# Reading a Nanobody Interface: Greasy Strands, a Polar Loop and Scattered Charges

## The site and the starting design

The target is elongation factor 1-beta from Candidatus Woesearchaeota archaeon, and the sequence shown may be one domain of it. The binder is a nanobody, a single antibody domain that reaches its target mainly through three loops: CDR1, CDR2 and CDR3.

The site poses a mixed chemical problem. Exposed hydrophobic side chains on the target's strands call for greasy partners. Beside them runs a glycine-containing loop with acidic side chains and exposed backbone groups, which calls for hydrogen bonds. Basic side chains sit close by. A binder has to satisfy all three neighborhoods at once.

Structures and outcomes alike are computed, not measured: each change in binding reflects how favorably a structure prediction model rates that variant's interface. Whether any of these designs really binds is unknown.

Target sequence: MGFAVVTLKVMPSSPDTNLEELEIKVKEEITKFAGDGETKTEIKPVAFGLNSLNIIFVMDETKGSPDPVAEIVDKFEEVNSAEISDVRRALG

Starting nanobody sequence: QVQLVESGGGLVQPGRSLRLSCAASGYTLSLSFVAWYRQAPGKQRELVASIDTHRPPEYADSVKGRFTISRDNGKNTVYLQMNSLKPEDTAVYYCNVILEDYWGQGTQVTVSS

Residues are numbered sequentially along each chain, not by an antibody scheme. In the starting model, binder residues F33 (CDR1), I98 and L99 (CDR3) cover the target's strand residues F3, I56 and V58. CDR2 residues D52, T53, H54 and R55 follow the target loop from A34 to E38. Binder E100 pairs with target K40, and the framework residues Y37 and L47 add contacts with L91, M1 and F3.

## CDR2 and CDR1 along the target's polar loop

The first variant is H54->L, in CDR2. It is predicted to weaken binding, so the starting design remains the best design so far. H54 lies against target D36, and both its backbone and its side chain hydrogen-bond to that residue. With leucine, the model gives no reliable pose, so the new contacts cannot be read. A likely reason is polarity: leucine's side chain cannot form a hydrogen bond with an acidic neighbor.

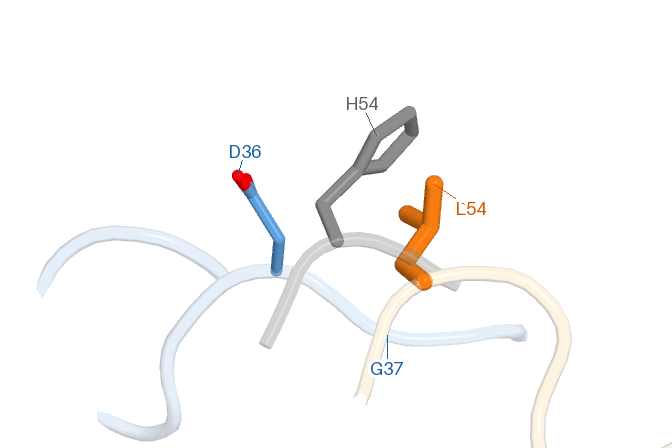
Close-up of H54->L near target residues D36 and G37, with the old side chain in gray, the new one in orange and the target in blue. These views use one predicted model apiece and draw its polar contacts as dashes; the discussion ignores those that don't recur across predictions.

Next comes S32->A, in CDR1. This substitution is predicted to be neutral and is not carried forward. S32 only grazes target E38, and alanine does the same, so losing the hydroxyl probably costs little here. Small contacts shift elsewhere: binder W103 reaches G92, while Y37 loses L91 and D52 loses G37.

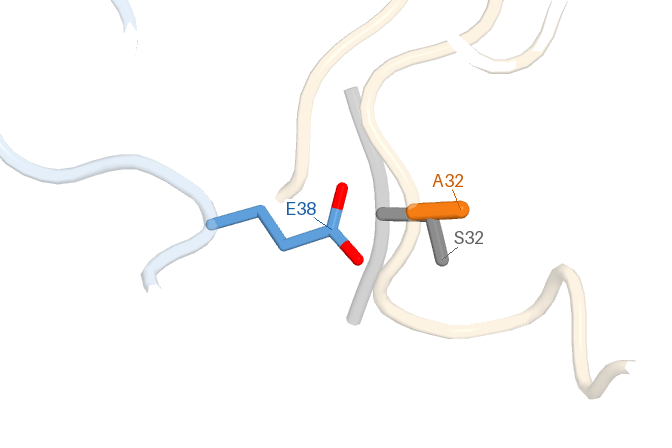
Close-up of S32->A beside target residue E38.

D52->R returns to CDR2. The variant underperforms in silico and is set aside. D52 rests against target G37, and its side chain hydrogen-bonds to the backbone of E38. The arginine variant has no dependable pose. Arginine might be expected to suit an acidic loop, but it is much longer than aspartate, and the inference is that it does not fit where the short side chain did.

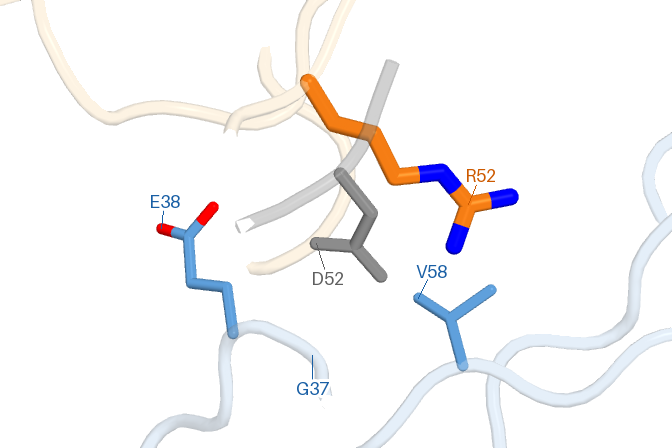
Close-up of D52->R with target residues G37, E38 and V58.

R55->S, also in CDR2, makes the modelled interaction weaker, and the best design so far is unchanged. The R55 side chain hydrogen-bonds to the backbone of target A34. Serine is polar too, but much shorter, so it probably cannot span the same distance. Its pose is too uncertain to check this directly.

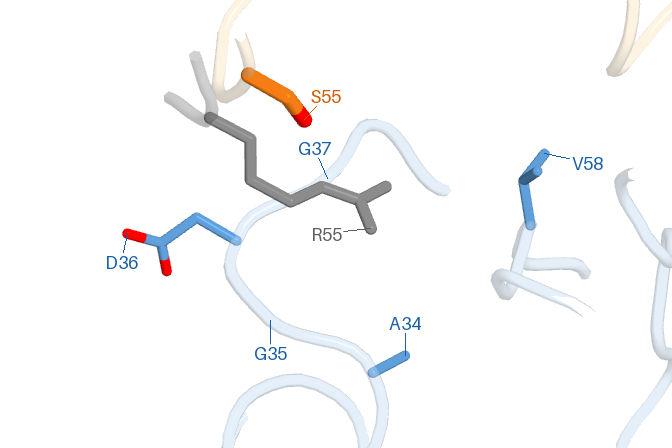
Close-up of R55->S with target residues A34, G35, D36, G37 and V58.

## CDR3 and CDR1 over the hydrophobic strands

L99->I is in CDR3, at the center of the strand patch. It is predicted to strengthen binding and becomes the best design so far. Both side chains touch target E38, T39, K40, I56 and V58, and the backbone at this position hydrogen-bonds to R88 in both models. Nearby, binder T53 gains contact with E38, and I98 trades F3 for A90. Leucine and isoleucine are equally greasy and differ only in where they branch, so shape may matter, but the contacts do not really explain the gain.

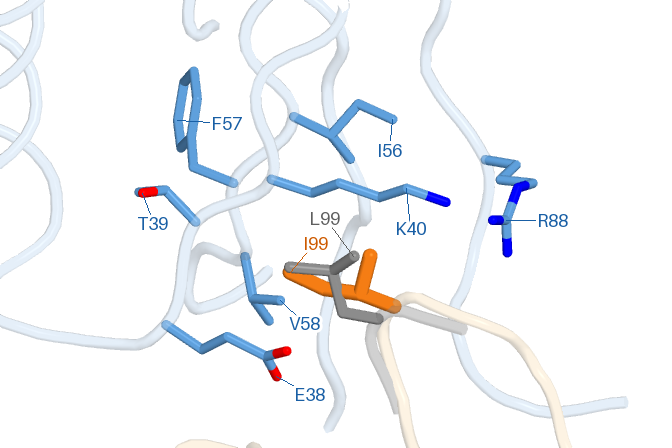
Close-up of L99->I among target residues E38, T39, K40, I56, F57, V58 and R88.

I99->P tests the same position in the new background. The predicted binding is far weaker, and isoleucine stays. The variant has no trustworthy pose, so the fate of the contacts with I56, V58 and their neighbors is unknown. Proline is hydrophobic, which suggests that greasiness alone is not enough; its rigid ring may disturb the backbone that hydrogen-bonds to R88.

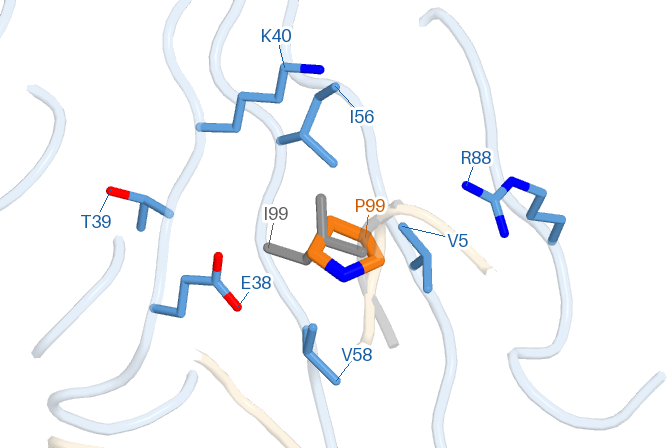
Close-up of I99->P, laid onto the earlier design's pose, with target residues V5, E38, T39, K40, I56, V58 and R88.

F33->P moves to CDR1. It is predicted to be strongly deleterious and is not kept. F33 covers target F3 and V58, while its backbone hydrogen-bonds to E38. Proline gives no reliable pose. It is smaller than phenylalanine and constrains the backbone, and either property could plausibly upset this arrangement.

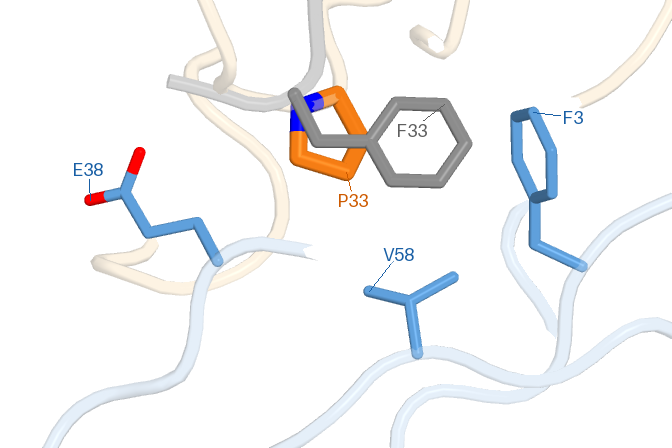
Close-up of F33->P with target residues F3, E38 and V58.

I99->K goes back to the center of the patch. The modelled interaction becomes much weaker, so isoleucine remains. No confident placement emerges for the lysine variant. The probable problem is charge: lysine brings a positive charge to a spot lined by I56 and V58, with the target's own basic K40 and R88 close by.

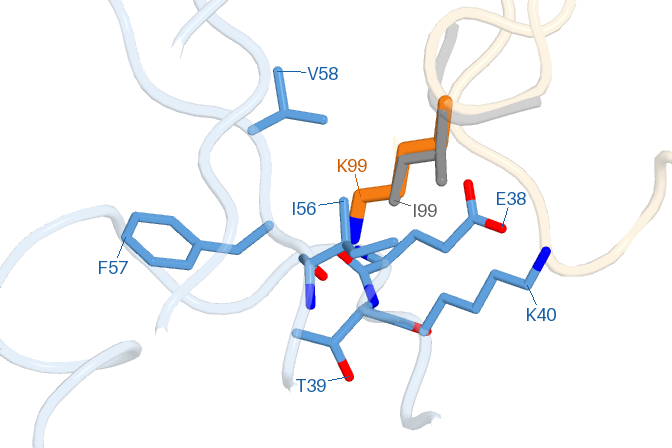
Close-up of I99->K, laid onto the earlier design's pose, with target residues E38, T39, K40, I56, F57 and V58.

D52->Y revisits the CDR2 aspartate that meets G37 and the backbone of E38. The variant is predicted to bind far less well, and D52 stays. Once again the model offers no reliable pose. Tyrosine, like arginine at this position, is far bulkier than aspartate, so a shortage of space is a reasonable inference that fits both results.

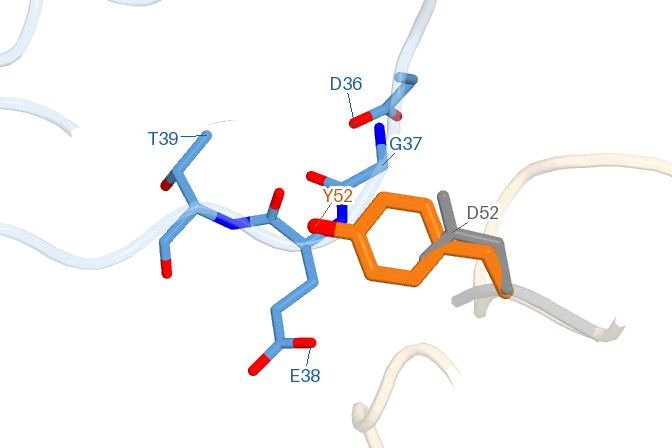
Close-up of D52->Y, laid onto the earlier design's pose, with target residues D36, G37, E38 and T39.

## The rim around M1, K40 and R88

Y27->Q + E58->Y + Y59->G changes one CDR1 residue and two CDR2 residues together. The variant performs about as well in silico as the best design so far, which is retained. Beforehand, Y27 brushes E38, Y59 brushes M1, and E58 touches M1 while lying near D60, a like charge. Afterward, Y58 still meets M1, but Q27 and G59 have no steady target contact. The whole pose shifts: S32 gains a hydrogen bond to E38, F33 and L47 reach L91, and Y37 loses L91 while L47 loses M1 and F3. Gains and losses may offset one another, but the effects of the three substitutions cannot be separated.

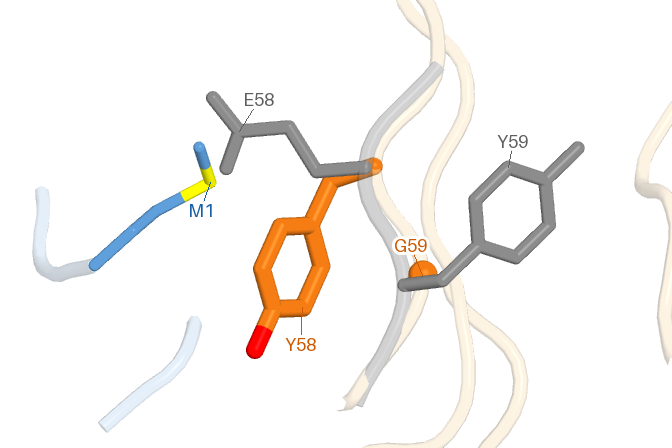
Close-up of E58->Y and Y59->G near target residue M1, with the old binder laid onto the new pose.

E100->G is in CDR3. It is predicted to weaken binding, and the glutamate is kept. E100 lies against target K40 and forms a salt bridge with it. Glycine has no side chain, and no steady contact with the target remains. Binder Y27 moves in against K40, but this apparently does not make up for the lost charge pairing.

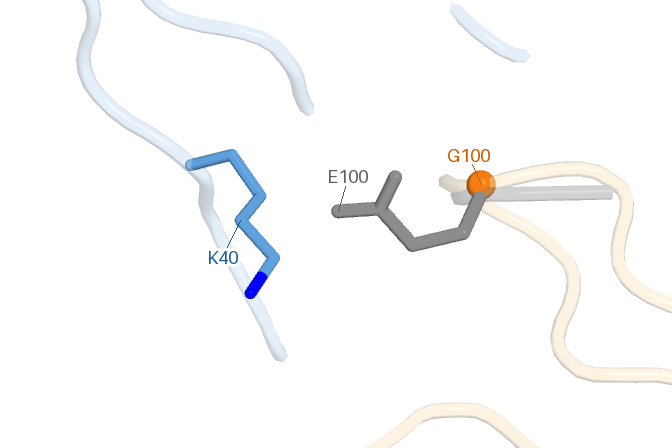
Close-up of E100->G beside target residue K40.

L31->Y, in CDR1, has no clear predicted effect and is not adopted. Leucine barely meets target E38, and tyrosine does no better. Since the larger aromatic ring finds no new partner, a neutral result is unsurprising.

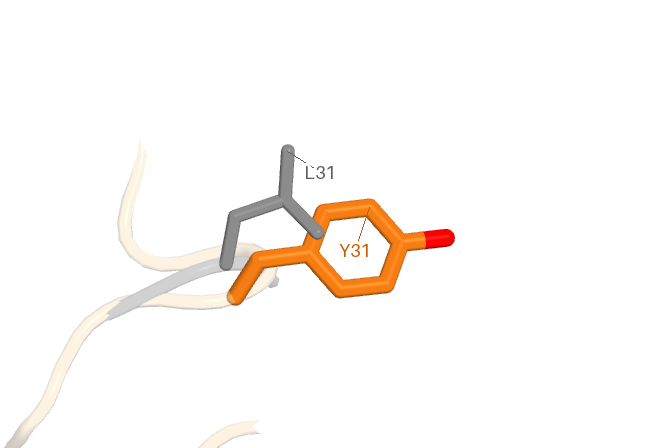
Close-up of L31->Y, where no target residue lies near enough to be drawn.

D101->N is at the end of CDR3. The variant outperforms its parent in silico and becomes the best design so far. D101 only skims target R88 and A90, whereas N101 settles against R88. Charge alone would favor aspartate beside an arginine, so the closer contact is the only visible clue, and the reason for the gain remains uncertain.

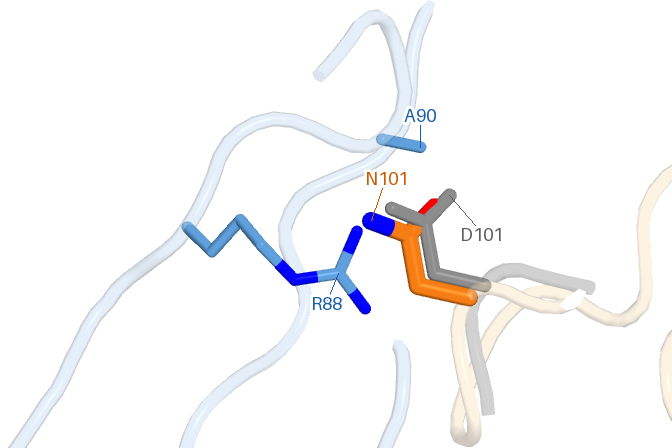
Close-up of D101->N with target residues R88 and A90.

## Where the three loops meet over the strands

F33->Y adds a hydroxyl to the CDR1 aromatic ring. It is predicted to be neutral, and phenylalanine is retained. Tyrosine keeps the contacts with F3 and V58 as well as the backbone hydrogen bond to E38. Nearby, I98 exchanges A90 for F3. The hydroxyl gains no partner of its own, which fits the lack of change.

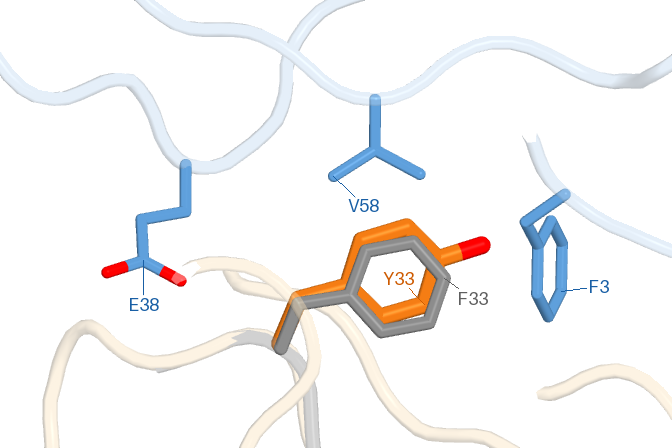
Close-up of F33->Y with target residues F3, E38 and V58.

I98->T alters the CDR3 residue next to I99. It is predicted to be beneficial and is carried forward as the best design so far. I98 touches V58 and A90, and its backbone hydrogen-bonds to R88. Threonine keeps the backbone bond and A90 but loses V58. Meanwhile, the side chains of T53 and R55 gain hydrogen bonds to the backbones of D36 and V58. Those bonds may outweigh the lost greasy contact, although the model does not show why this substitution brings them about.

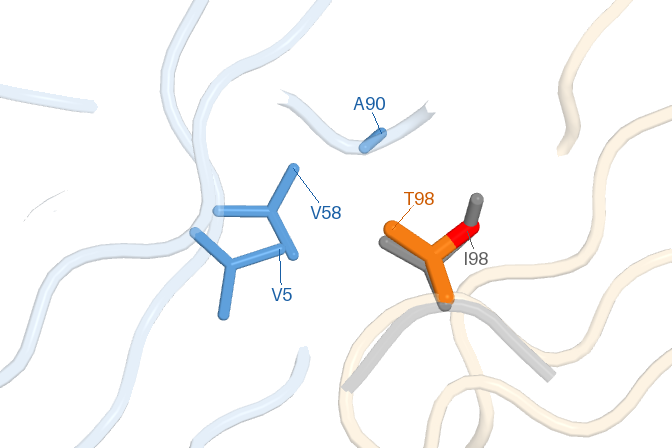
Close-up of I98->T with target residues V5, V58 and A90.

E100->D shortens the CDR3 acid by one carbon. Predicted binding is essentially unchanged, and glutamate stays for now. Aspartate preserves the salt bridge with K40, though not the broader contact along it. In CDR2, T53 switches its hydrogen bond from the backbone of D36 to that of E38, and H54 loses its backbone pairing with D36. Keeping the negative charge probably accounts for much of the tolerance.

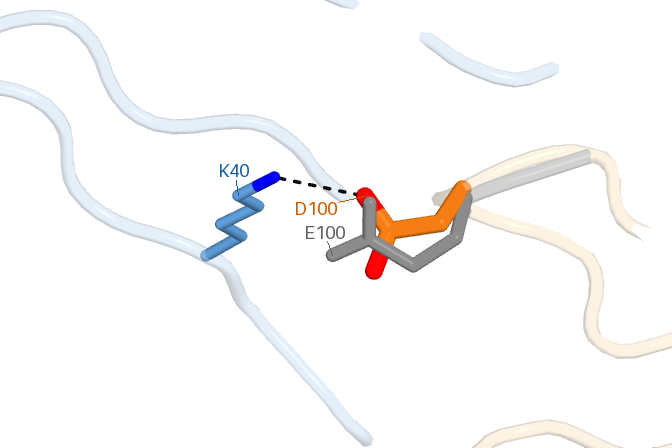
Close-up of E100->D beside target residue K40.

L31->D + F33->L + E100->D combines two CDR1 substitutions with the CDR3 change just described. The modelled interaction gets stronger, and this variant becomes the best design so far. D31 still only skirts E38. L33 retains the contacts with F3 and V58 and the backbone bond to E38, so a smaller greasy side chain appears to serve as well as the aromatic one. D100 keeps its salt bridge. T53 and H54 change as they do with E100->D alone, and R55 loses its bond to the backbone of V58. Because E100->D is neutral by itself, it does not explain the gain alone, but the contributions of the other two substitutions remain unresolved.

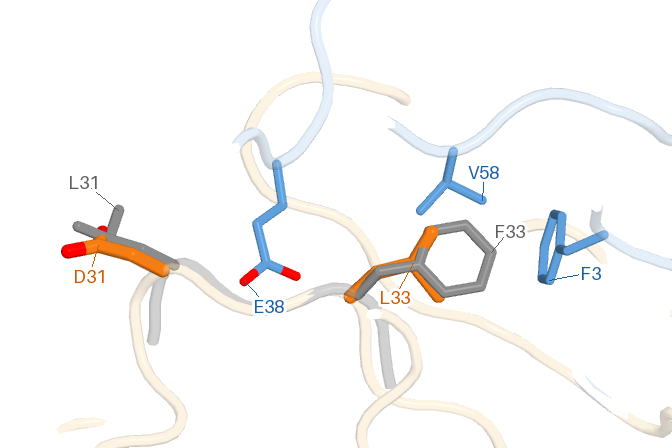
Close-up of F33->L and L31->D with target residues F3, E38 and V58.

S32->W places a large aromatic side chain in CDR1. It is predicted to be deleterious, and serine stays. W32 does gain contacts with target E38, T39 and K40. In exchange, L33 loses its backbone bond to E38 and its contact with V58, D52 loses G37, and E58 comes near the like-charged D60. The bulk of tryptophan probably pushes better-placed neighbors aside.

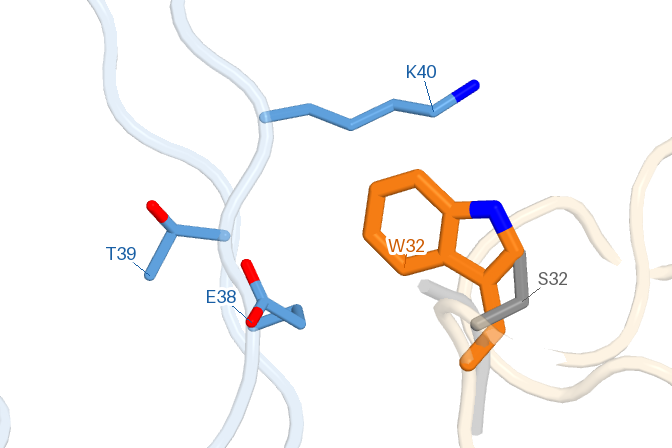
Close-up of S32->W with target residues E38, T39 and K40.

S50->K changes a CDR2 residue that touches target F3. The variant is predicted to bind far more weakly and is rejected. Lysine still touches F3, but T53 loses its hydrogen bond to the backbone of E38. A long, charged side chain is probably a poor replacement for a small one in this hydrophobic spot.

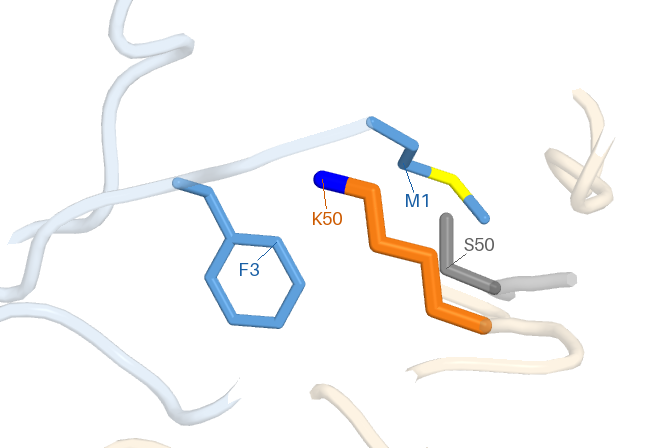
Close-up of S50->K with target residues M1 and F3.

## The final design

The overall best is the variant carrying L31->D, F33->L, I98->T, L99->I, E100->D and D101->N relative to the start. Its predicted binding is far stronger than that of the starting design, and its modelled interface is confident.

Final nanobody sequence: QVQLVESGGGLVQPGRSLRLSCAASGYTLSDSLVAWYRQAPGKQRELVASIDTHRPPEYADSVKGRFTISRDNGKNTVYLQMNSLKPEDTAVYYCNVTIDNYWGQGTQVTVSS

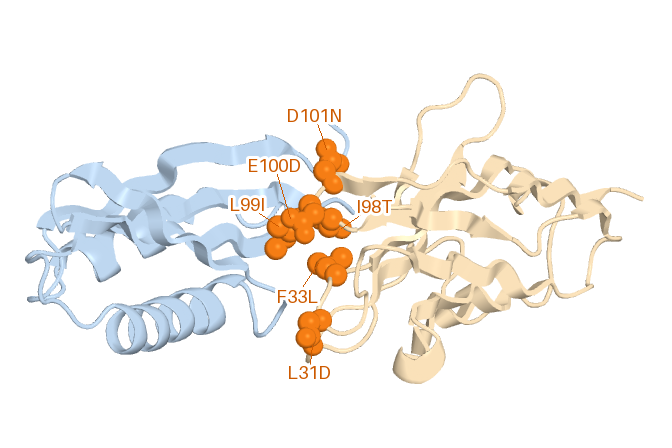
The whole final complex, with the target in pale blue, the binder in pale orange and the side chains that differ from the start as orange spheres.

## What this target wants from a binder

The predictions favor a greasy center. Position 99 faces I56 and V58 and does best with isoleucine; leucine is workable, while proline and lysine are strongly disfavored. Position 33 covers F3 and V58 and accepts phenylalanine or tyrosine, with leucine also fitting in a combined variant, but not proline. Beside them, threonine is favored over isoleucine at position 98, so not every residue near the patch needs to be fully hydrophobic.

Along the target's polar loop, the predictions favor keeping the original CDR2 side chains: D52 for the backbone of E38, H54 beside D36, and R55 for the backbone of A34. The replacements tried at these positions all lose ground, whether they are too bulky, too short or unable to hydrogen-bond.

Charge matters at the rim. Position 100 needs an acid to pair with K40; glutamate and aspartate perform alike, and glycine does worse. Asparagine is favored at position 101 beside R88, for reasons the contacts only partly reveal.

Small side chains suit the crowded positions. Serine or alanine works at position 32, but tryptophan displaces its neighbors, and lysine is strongly disfavored at position 50. Position 31 tolerates tyrosine, while the value of aspartate there is untested on its own. The broadest lesson is to judge a substitution by what its neighbors keep as well as by what it touches: a new contact is predicted to help little if it costs the hydrogen bonds and greasy contacts already in place.